Interviewer: A binder at this site on a Burkholderiaceae RidA family protein must cover hydrophobic side chains while accommodating the charges of both signs around them. Ours is an antibody Fv, numbered sequentially along each chain.

The target: MSEISRIGARGSRVVKHGNTLYIGGQTATDLDGGITVQARQALEKVDRLLALADSGRTKVLSATLWLKSMSDYQAMNAVWDEWIDQDHPPVRCCGAVEMADPRMLFEVIVTAAI

The starting design: VH: EVKLHQSGAELVNPGASVKISCKAPGYSIINIYMEWVKQRPGHGLEWIGEIFALDNKTNYNEKFKDKATFTADTSSNTAYMQLSSLTSDDSAVYYCAKSMFKYWGQGTTVTVSS VL: DIELTQSPSSMYASLGERVTITCKASQDILEFLNWFQQKPGKSPKTLIYHAAILSDGVPSRFSGSGSGQDYSLIISSLEFEDMGIYYCLQFLQVPFTFGGGTKLELK

Predicted structure:
């Protein structure tokens, strides 16, 4: 399969090529929430986009995690550890990033298998 | 082609329970949300809730939390919804769906005798 | 809960006509919206997912557009087989909610 399929308006939220998905950065819906709320909401959006593309949490290959501040690292990891499949954890990197909206505390960028 | 196969129509007495099955032949249910939807004659569609089989996490619509119970059996690749304490208001067609409603079961008609 | 308001609730249209059905959300749903067609006695059939993506096997006369709170389903040239009821659904947050439906009938 060589066809590329895409979801999204300004930029694709999901790009599918072959057996690989590329999920664009997901942020929380409630940007007034704290790090735990924002991380949970962002990861739930990842779950929904994976499902639309006939994939799921156990097939995540890589994740890039952006934090507004590394002071949130431990709280964010508590949410992450609860979310991942402990038997099939993805490769991961995490760093501090100046976000597109100052209320954004967390953004996650994912690739997955199908 | 993705196909969801639901159990057959049920005619039941008030106060009884019924258990509806939804099977996904050829597709593992471990890594998906299974959605459940109610449709009464002359009414629209109502989301009952969902189950994620990997961790058995459920989300119920508040309207149905005392009515519906979701389970999943990954060894038989089957999701279930049990409806309890049935009344005439529970007479409806019930659907399962996966991949954020991209694929629907054929529906199961439940008729509660008046 | 996020409310979805469909317009119109019912309509008559002629073969070959362009048909537009709208779905307005009570808040921004970030294009997390699907469109379904349901014919009498059948389960819903997904036409459009994530606001604008045509489902496999759905004719190209169907399209979706919109962002924020305002979404549309468009049939560019109505065919007889397009009669039925059309629903929108938001899946941004639980509880997931459907629009009230739009019944499309041949004039």
């Amino acid at each position: 399969m060589s066809e590329i399929s895409r979801i999204g308006a300004r930029g694709s939220r999901v790009v599918k090529h072959g057996n690989t998905l590329y999920i664009g950065g997901q942020t929380a819906t409630d940007l007034d929430g704290g790090i735990t709320v924002q991380a949970r909401q962002a990861l739930e959006k990842v779950d929904r986009l994976l499902a639309l593309a006939d994939s799921g949490r156990t097939k995540v290959l890589s994740a890039t995690l952006w934090l507004k501040s590394m002071s949130d690292y431990q709280a964010m990891n508590a949410v992450w550890d609860e979310w991942i499949d402990q038997d099939h954890p993805p490769v991961r990197c995490c760093g501090a990033v100046e976000m597109a909206d100052p209320r954004m505390l967390f953004e996650v960028i994912v690739t997955a298998a199908i | 082609e993705v196909k969801l196969h639901q159990s057959g129509a049920e005619l039941v007495n008030p106060g009884a329970s019924v258990k509806i099955s939804c099977k996904a032949p050829g597709y593992s249910i471990i890594n998906i949300y299974m959605e459940w939807v109610k449709q009464r004659p002359g009414h629209g569609l109502e989301w009952i809730g969902e189950i994620f089989a990997l961790d058995n996490k459920t989300n119920y619509n508040e309207k149905f939390k005392d009515k519906a119970t979701f389970t999943a059996d990954t060894s038989s690749n089957t999701a279930y919804m049990q409806l309890s304490s049935l009344t005439s208001d529970d007479s409806a067609v019930y659907y399962c769906a996966k991949s954020m409603f991209k694929y629907w079961g054929q529906g199961t008609t439940v008729t509660v005798s008046s | 809960d996020i409310e979805l308001t469909q317009s119109p609730s019912s309509m008559y249209a002629s073969l070959g006509e362009r048909v537009t059905i709208t779905c307005k959300a009570s808040q921004d749903i970030l294009e997390f919206l699907n469109w379904f067609q349901q014919k009498p006695g059948k389960s819903p059939k997904t036409l459009i997912y994530h606001a604008a993506i045509l489902s496999d096997g759905v004719p190209s006369r169907f399209s979706g557009s919109g962002s924020g709170q305002d979404y549309s389903l468009i049939i560019s040239s109505l065919e007889f087989e397009d009669m039925g009821i059309y629903y929108c659904l938001q899946f941004l947050q639980v509880p997931f909610t459907f629009g009230g439906g739009t019944k499309l009938e041949l004039k």

Designer: All structures and shifts in binding here come from computation, not measurement. I call binder residues heavy or light; all others are the target's.

Interviewer: We begin with heavy F52G and light F91I/F96Y, whose original rings touch target Arg57, Leu52 and Arg48, respectively. How does this variant compare with the parent, our best design so far?

Designer: Far behind in predicted binding. No reliable pose emerges. Losing aromatic packing may matter, but no single change can be blamed.

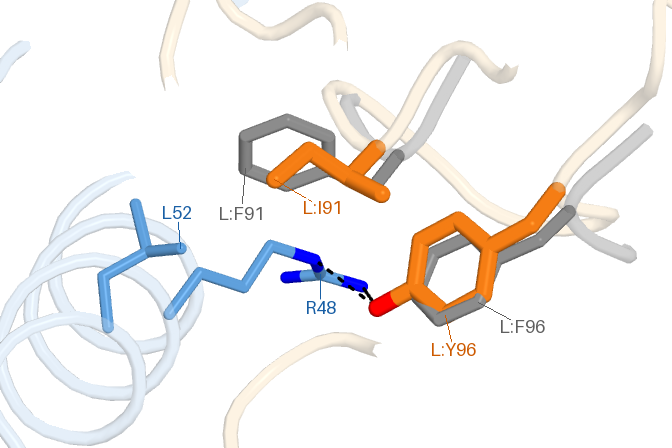
Light F91I/F96Y near Arg48 and Leu52, with old side chains gray, new ones orange and target residues blue. Only one of the repeated predictions is pictured each time, with dashes for its possible hydrogen bonds; the text counts only contacts that most of the models share.

Interviewer: In light L92R/F96D, the original leucine grazes Thr29 and Lys45, and the phenylalanine rests against Arg48. True or false: binding changes very little.

Designer: False; predicted binding deteriorates. Light Asp96 forms a salt bridge with Arg48, but light Arg92 sits near Lys45. Repulsion and the missing ring may outweigh that bridge.

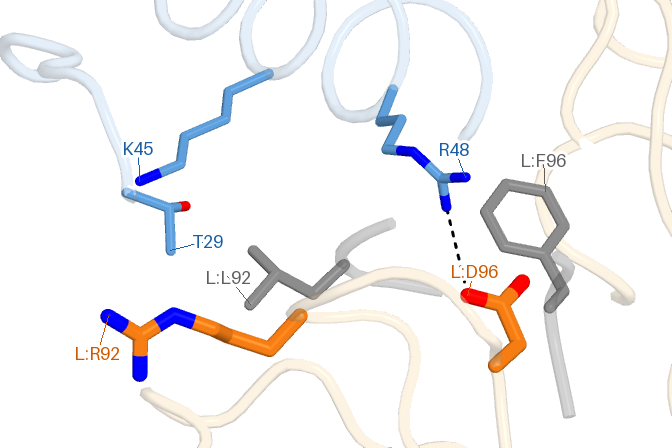
Light L92R/F96D near target Thr29, Lys45 and Arg48.

Interviewer: Heavy Ile30 has no stable contact, heavy Asn31 meets Gly56 and Thr58, and light Ile53 touches Ile7. Would heavy I30T/N31E with light I53S disrupt binding?

Designer: No, modelled binding looks undisturbed, and the parent stays. Heavy Glu31 keeps the hydrogen bond to Thr58, perhaps the contact that matters. Heavy Thr30 remains unengaged, and light Ser53 only brushes Arg6 and Ile7.

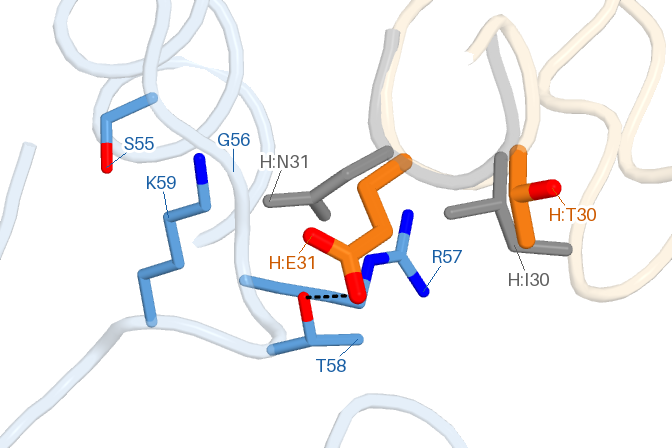
Heavy I30T/N31E beside the target stretch from Ser55 to Lys59.

Interviewer: Light Leu30 hydrogen-bonds to Arg13 through its backbone. Explain what light L30E does.

Designer: It enhances predicted binding and gives a new parent. The glutamate hydrogen-bonds to Thr29 and pairs with Lys45. The gain probably comes from these polar partners, which leucine's side chain cannot satisfy.

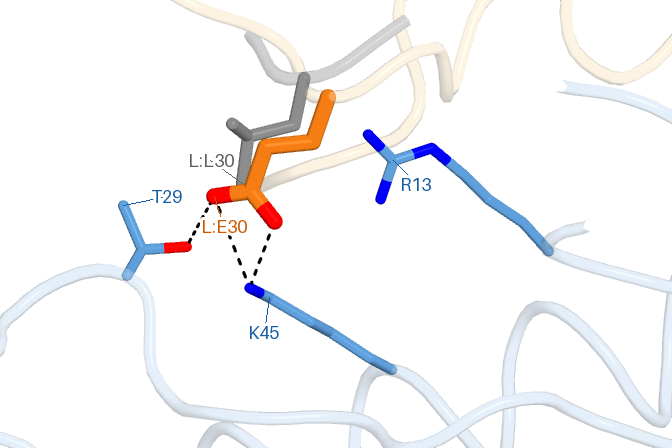
Light L30E with target Arg13, Thr29 and Lys45.

Interviewer: Heavy Asn59 grazes Arg48, light Glu31 pairs with Arg13, and light Phe32 covers Lys45 and Leu49. Does heavy N59W with light E31D/F32L tighten or loosen the modelled complex?

Designer: It loosens it. Heavy Trp59 finds no lasting partner, light Asp31 just reaches Ala9, and light Leu32 skims Leu49. The shorter light side chains may fall short of their partners, though this round cannot separate the effects.

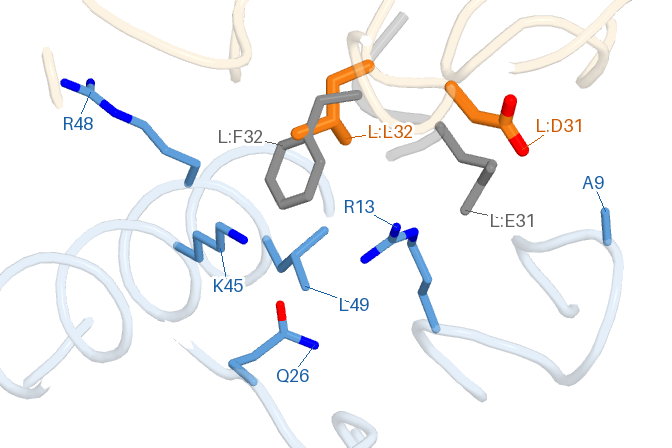
Light E31D/F32L near target Ala9, Arg13, Lys45 and Leu49.

Interviewer: Heavy Tyr33 lies against Asp47 and Arg48, and light Tyr49, in the framework, against Leu52. Does heavy Y33F with light Y49Q strengthen or weaken the complex?

Designer: It strengthens the predicted complex, and both changes carry forward. The new residues keep those partners, while heavy Lys102 loses its hold on Leu52, so the contacts do not explain the gain.

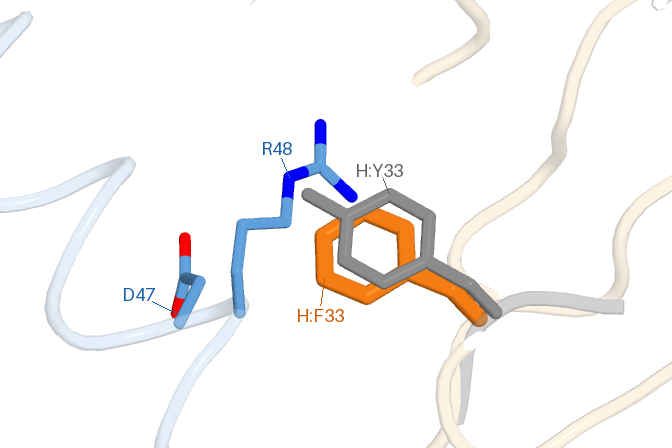
Heavy Y33F beside target Asp47 and Arg48.

Interviewer: Light Asn34, in CDR-L1, scarcely reaches Leu52. How does light N34W stack up against the parent?

Designer: Far behind, by prediction. Tryptophan makes no more of Leu52. Heavy Glu35 gains a bridge to Arg48, but heavy Glu50 nears the like-charged Glu44, and heavy Asn31 and heavy Met100 lose contacts. The bulk may shift the whole fit.

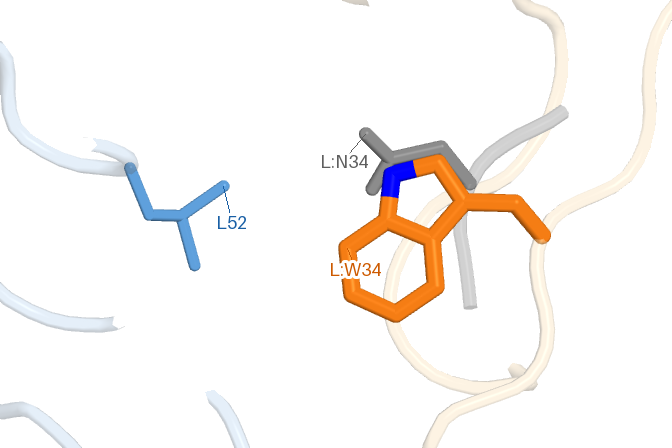
Light N34W near target Leu52.

Interviewer: Heavy Ile32, in CDR-H1, has no consistent target contact. True or false: heavy I32Q makes little difference.

Designer: False; computed binding improves, and this becomes the parent. Glutamine touches Ala51 and hydrogen-bonds to the Ser55 backbone, while heavy Glu35 gains Arg48. Either the new contacts or the loop's release from a beta-branched residue could help.

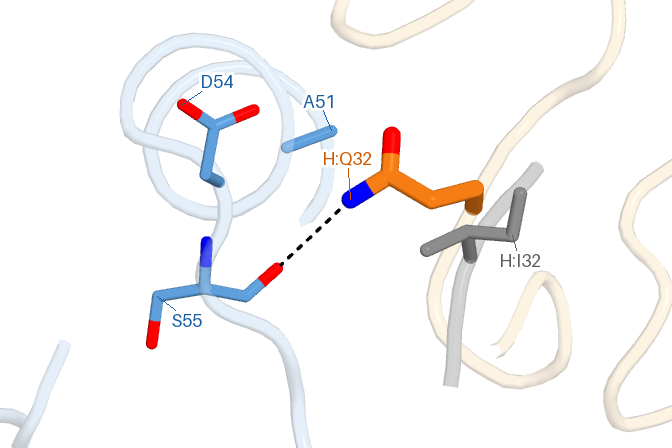
Heavy I32Q with target Ala51, Asp54 and Ser55.

Interviewer: Light Gln49 touches Leu52, light Ile53 now lacks a steady partner, and light Phe91 meets Arg48 and Leu52. Would light Q49Y/I53N/F91W disrupt binding?

Designer: No, it enhances predicted binding, and all three are kept. The restored tyrosine spans Ile7 and Leu52. The asparagine touches Ile7 and hydrogen-bonds to the Gly8 backbone, and the tryptophan retains Arg48 and Leu52. Fuller hydrophobic coverage is a plausible reason, but the credit belongs to the set.

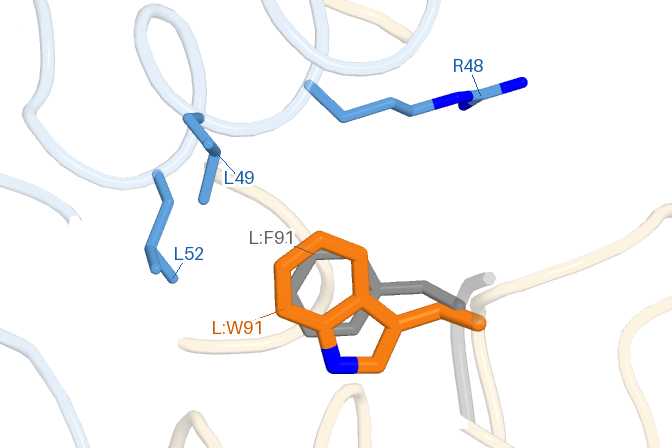
Light F91W with target Arg48, Leu49 and Leu52.

Interviewer: Heavy Gln32 now touches Ala51 and hydrogen-bonds to its backbone. What does heavy Q32W do?

Designer: It leaves predicted binding about unchanged, so glutamine stays. Tryptophan has no stable contact, but heavy Ser99 takes up a bond to the Ala51 backbone. Neighbours may compensate, or losing isoleucine may matter more than gaining glutamine.

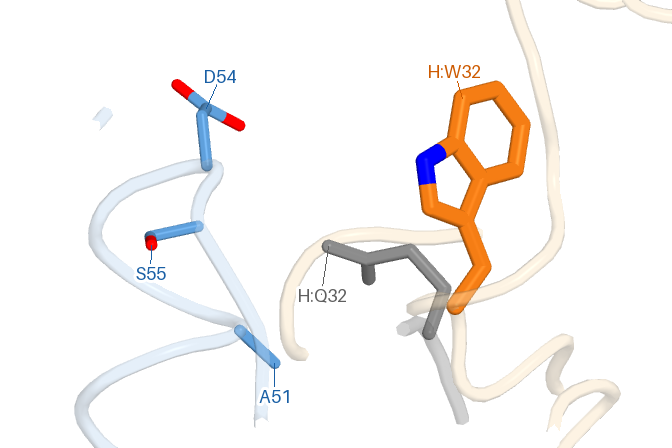
Heavy Q32W with target Ala51, Asp54 and Ser55.

Interviewer: Heavy Tyr103, in CDR-H3, brushes Asp54. Does heavy Y103S tighten or loosen the complex?

Designer: Neither, in the model, and the parent stands. Serine loses touch while heavy Tyr27 engages Asp54, suggesting that the replaced ring is dispensable.

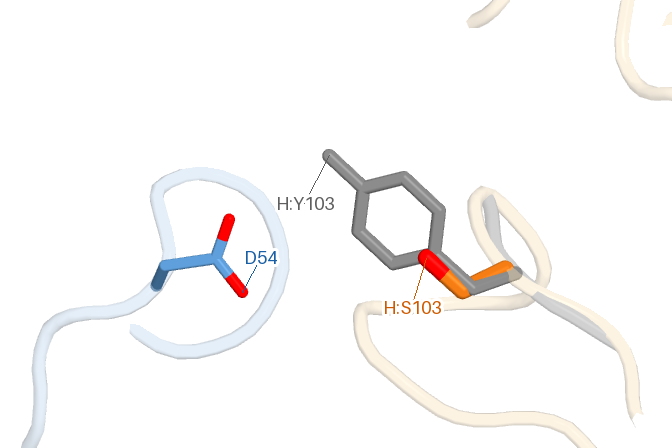
Heavy Y103S near target Asp54.

Interviewer: Heavy Asp55, in CDR-H2, has only marginal contact with Arg57. Does heavy D55A strengthen or weaken binding?

Designer: Neither is predicted, so aspartate remains. Alanine grazes Arg57 too, and the charge seems to contribute little.

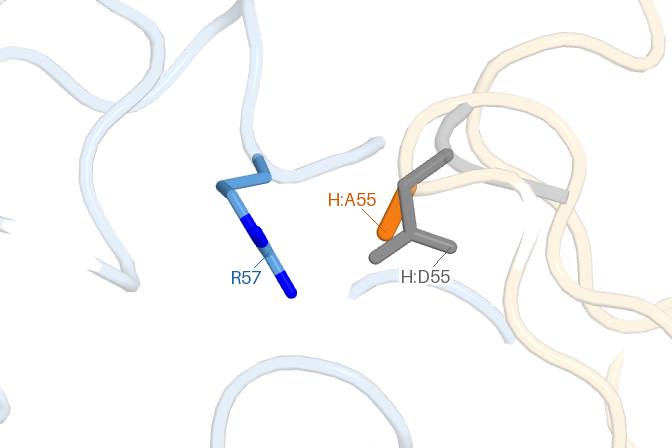
Heavy D55A near target Arg57.

Interviewer: Heavy Phe33 lies across Asp47, Arg48 and Ala51. Where does heavy F33Y stand against the parent?

Designer: Roughly level in predicted binding, and it is not adopted. Tyrosine still covers Asp47 and Arg48, so the ring probably matters more than the hydroxyl.

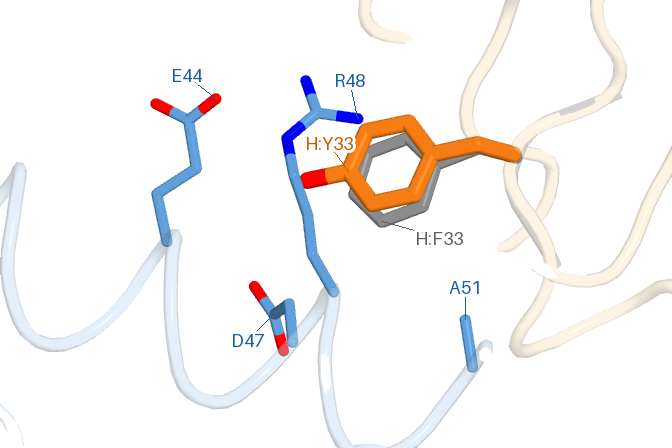
Heavy F33Y with target Glu44, Asp47, Arg48 and Ala51.

Interviewer: Heavy F33E replaces that same ring on the target helix. True or false: binding hardly moves.

Designer: False; computed binding worsens. Glutamate pairs with Arg48 but sits near Asp47, and heavy Lys98 loses its bridge to Asp54. A neutral ring seems better suited to lying across adjacent opposite charges.

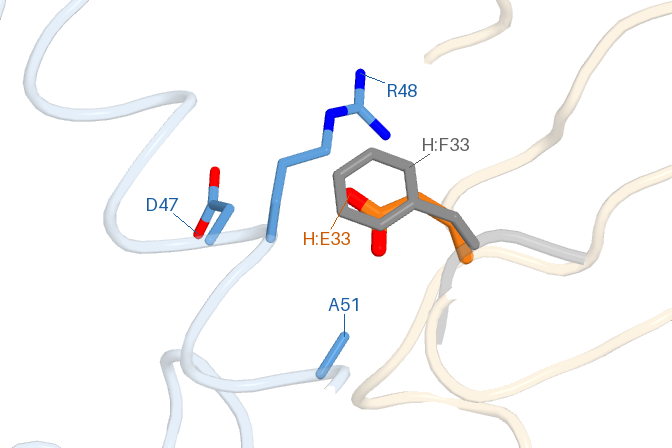
Heavy F33E with target Asp47, Arg48 and Ala51.

Interviewer: Heavy Glu50 forms a salt bridge with Arg48, and heavy Lys98 another with Asp54. Would heavy E50P/K98R disrupt binding?

Designer: Yes, predicted binding suffers. Proline only skims Arg48, and arginine, though still positive, finds no steady partner. The lost bridges are a likely cause, and proline may also strain the backbone, but neither change is isolated.

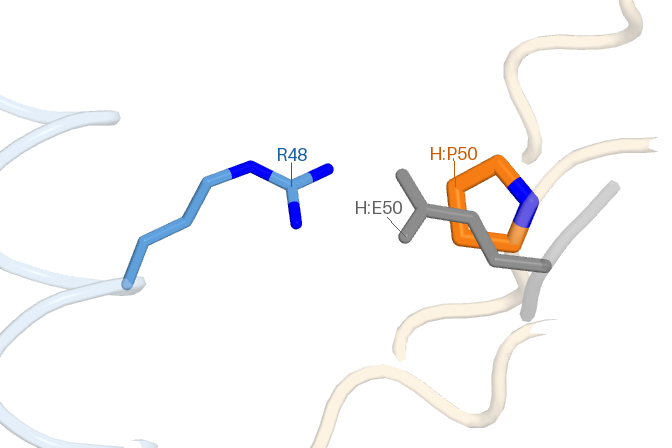
Heavy E50P near target Arg48.

Interviewer: Light Phe32 rests against Arg13, Lys45 and Leu49. Explain the effect of light F32M.

Designer: Modelled binding is about the same, and phenylalanine stays. Methionine keeps only Lys45, so perhaps reaching that side chain is enough.

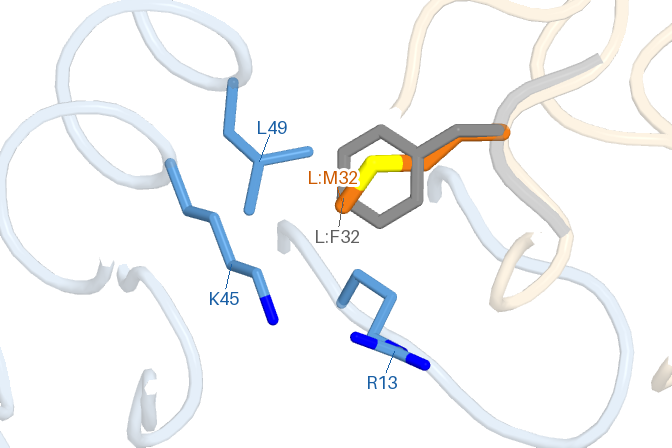
Light F32M with target Arg13, Lys45 and Leu49.

Interviewer: Heavy Phe33 covers Asp47, Arg48 and Ala51, while heavy Phe52 grazes Asp47 and Arg57. Does heavy F33Y/F52I tighten or loosen the complex?

Designer: Neither; predicted binding holds level, and the parent stays. Tyrosine hydrogen-bonds to Asp47 and leans on Arg48, while isoleucine brushes Arg57. Heavy position 52 apparently needs no ring in this setting.

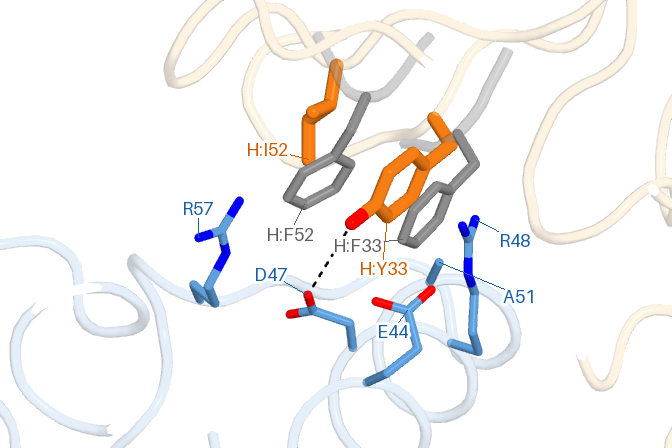
Heavy F33Y/F52I near target Asp47, Arg48, Ala51 and Arg57.

Interviewer: Which design ranks highest overall?

Designer: The one carrying heavy I32Q/Y33F and light L30E/I53N/F91W. Its predicted binding is far better than the start's, and its interface is confidently modelled.

Its sequence: VH: EVKLHQSGAELVNPGASVKISCKAPGYSIINQFMEWVKQRPGHGLEWIGEIFALDNKTNYNEKFKDKATFTADTSSNTAYMQLSSLTSDDSAVYYCAKSMFKYWGQGTTVTVSS VL: DIELTQSPSSMYASLGERVTITCKASQDIEEFLNWFQQKPGKSPKTLIYHAANLSDGVPSRFSGSGSGQDYSLIISSLEFEDMGIYYCLQWLQVPFTFGGGTKLELK

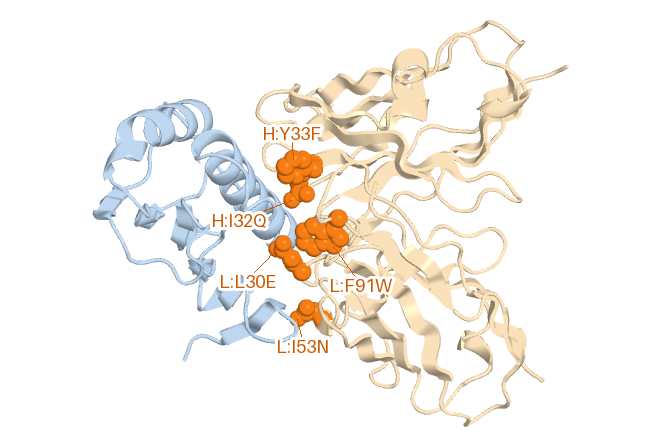
The whole final complex, with the target pale blue, the binder pale orange and side chains that differ from the start as orange spheres.

Interviewer: What does this target want from a binder?

Designer: The predictions favor hydrophobic cover for Leu52 and its neighbours, supplied by heavy Met100, light Tyr49 and light Trp91. Around that they favor matched charges: light Glu30 for Lys45, light Glu31 for Arg13, heavy Glu35 and heavy Glu50 for Arg48, and heavy Lys98 and heavy Lys102 for Asp54. Amides at heavy 31, heavy 32 and light 53 reach the target backbone, though substitutes can be tolerated.

Heavy 33 does best with phenylalanine or tyrosine, light 32 accepts phenylalanine or methionine, and heavy 55 and heavy 103 tolerate small residues. The predictions argue against bulk at light 34 and an acid at heavy 33. Less certainly, because the changes come in groups, they discourage placing a positive charge beside Lys45, shortening light 31 and light 32, or giving up light Phe96 and the salt bridges to Arg48 and Asp54.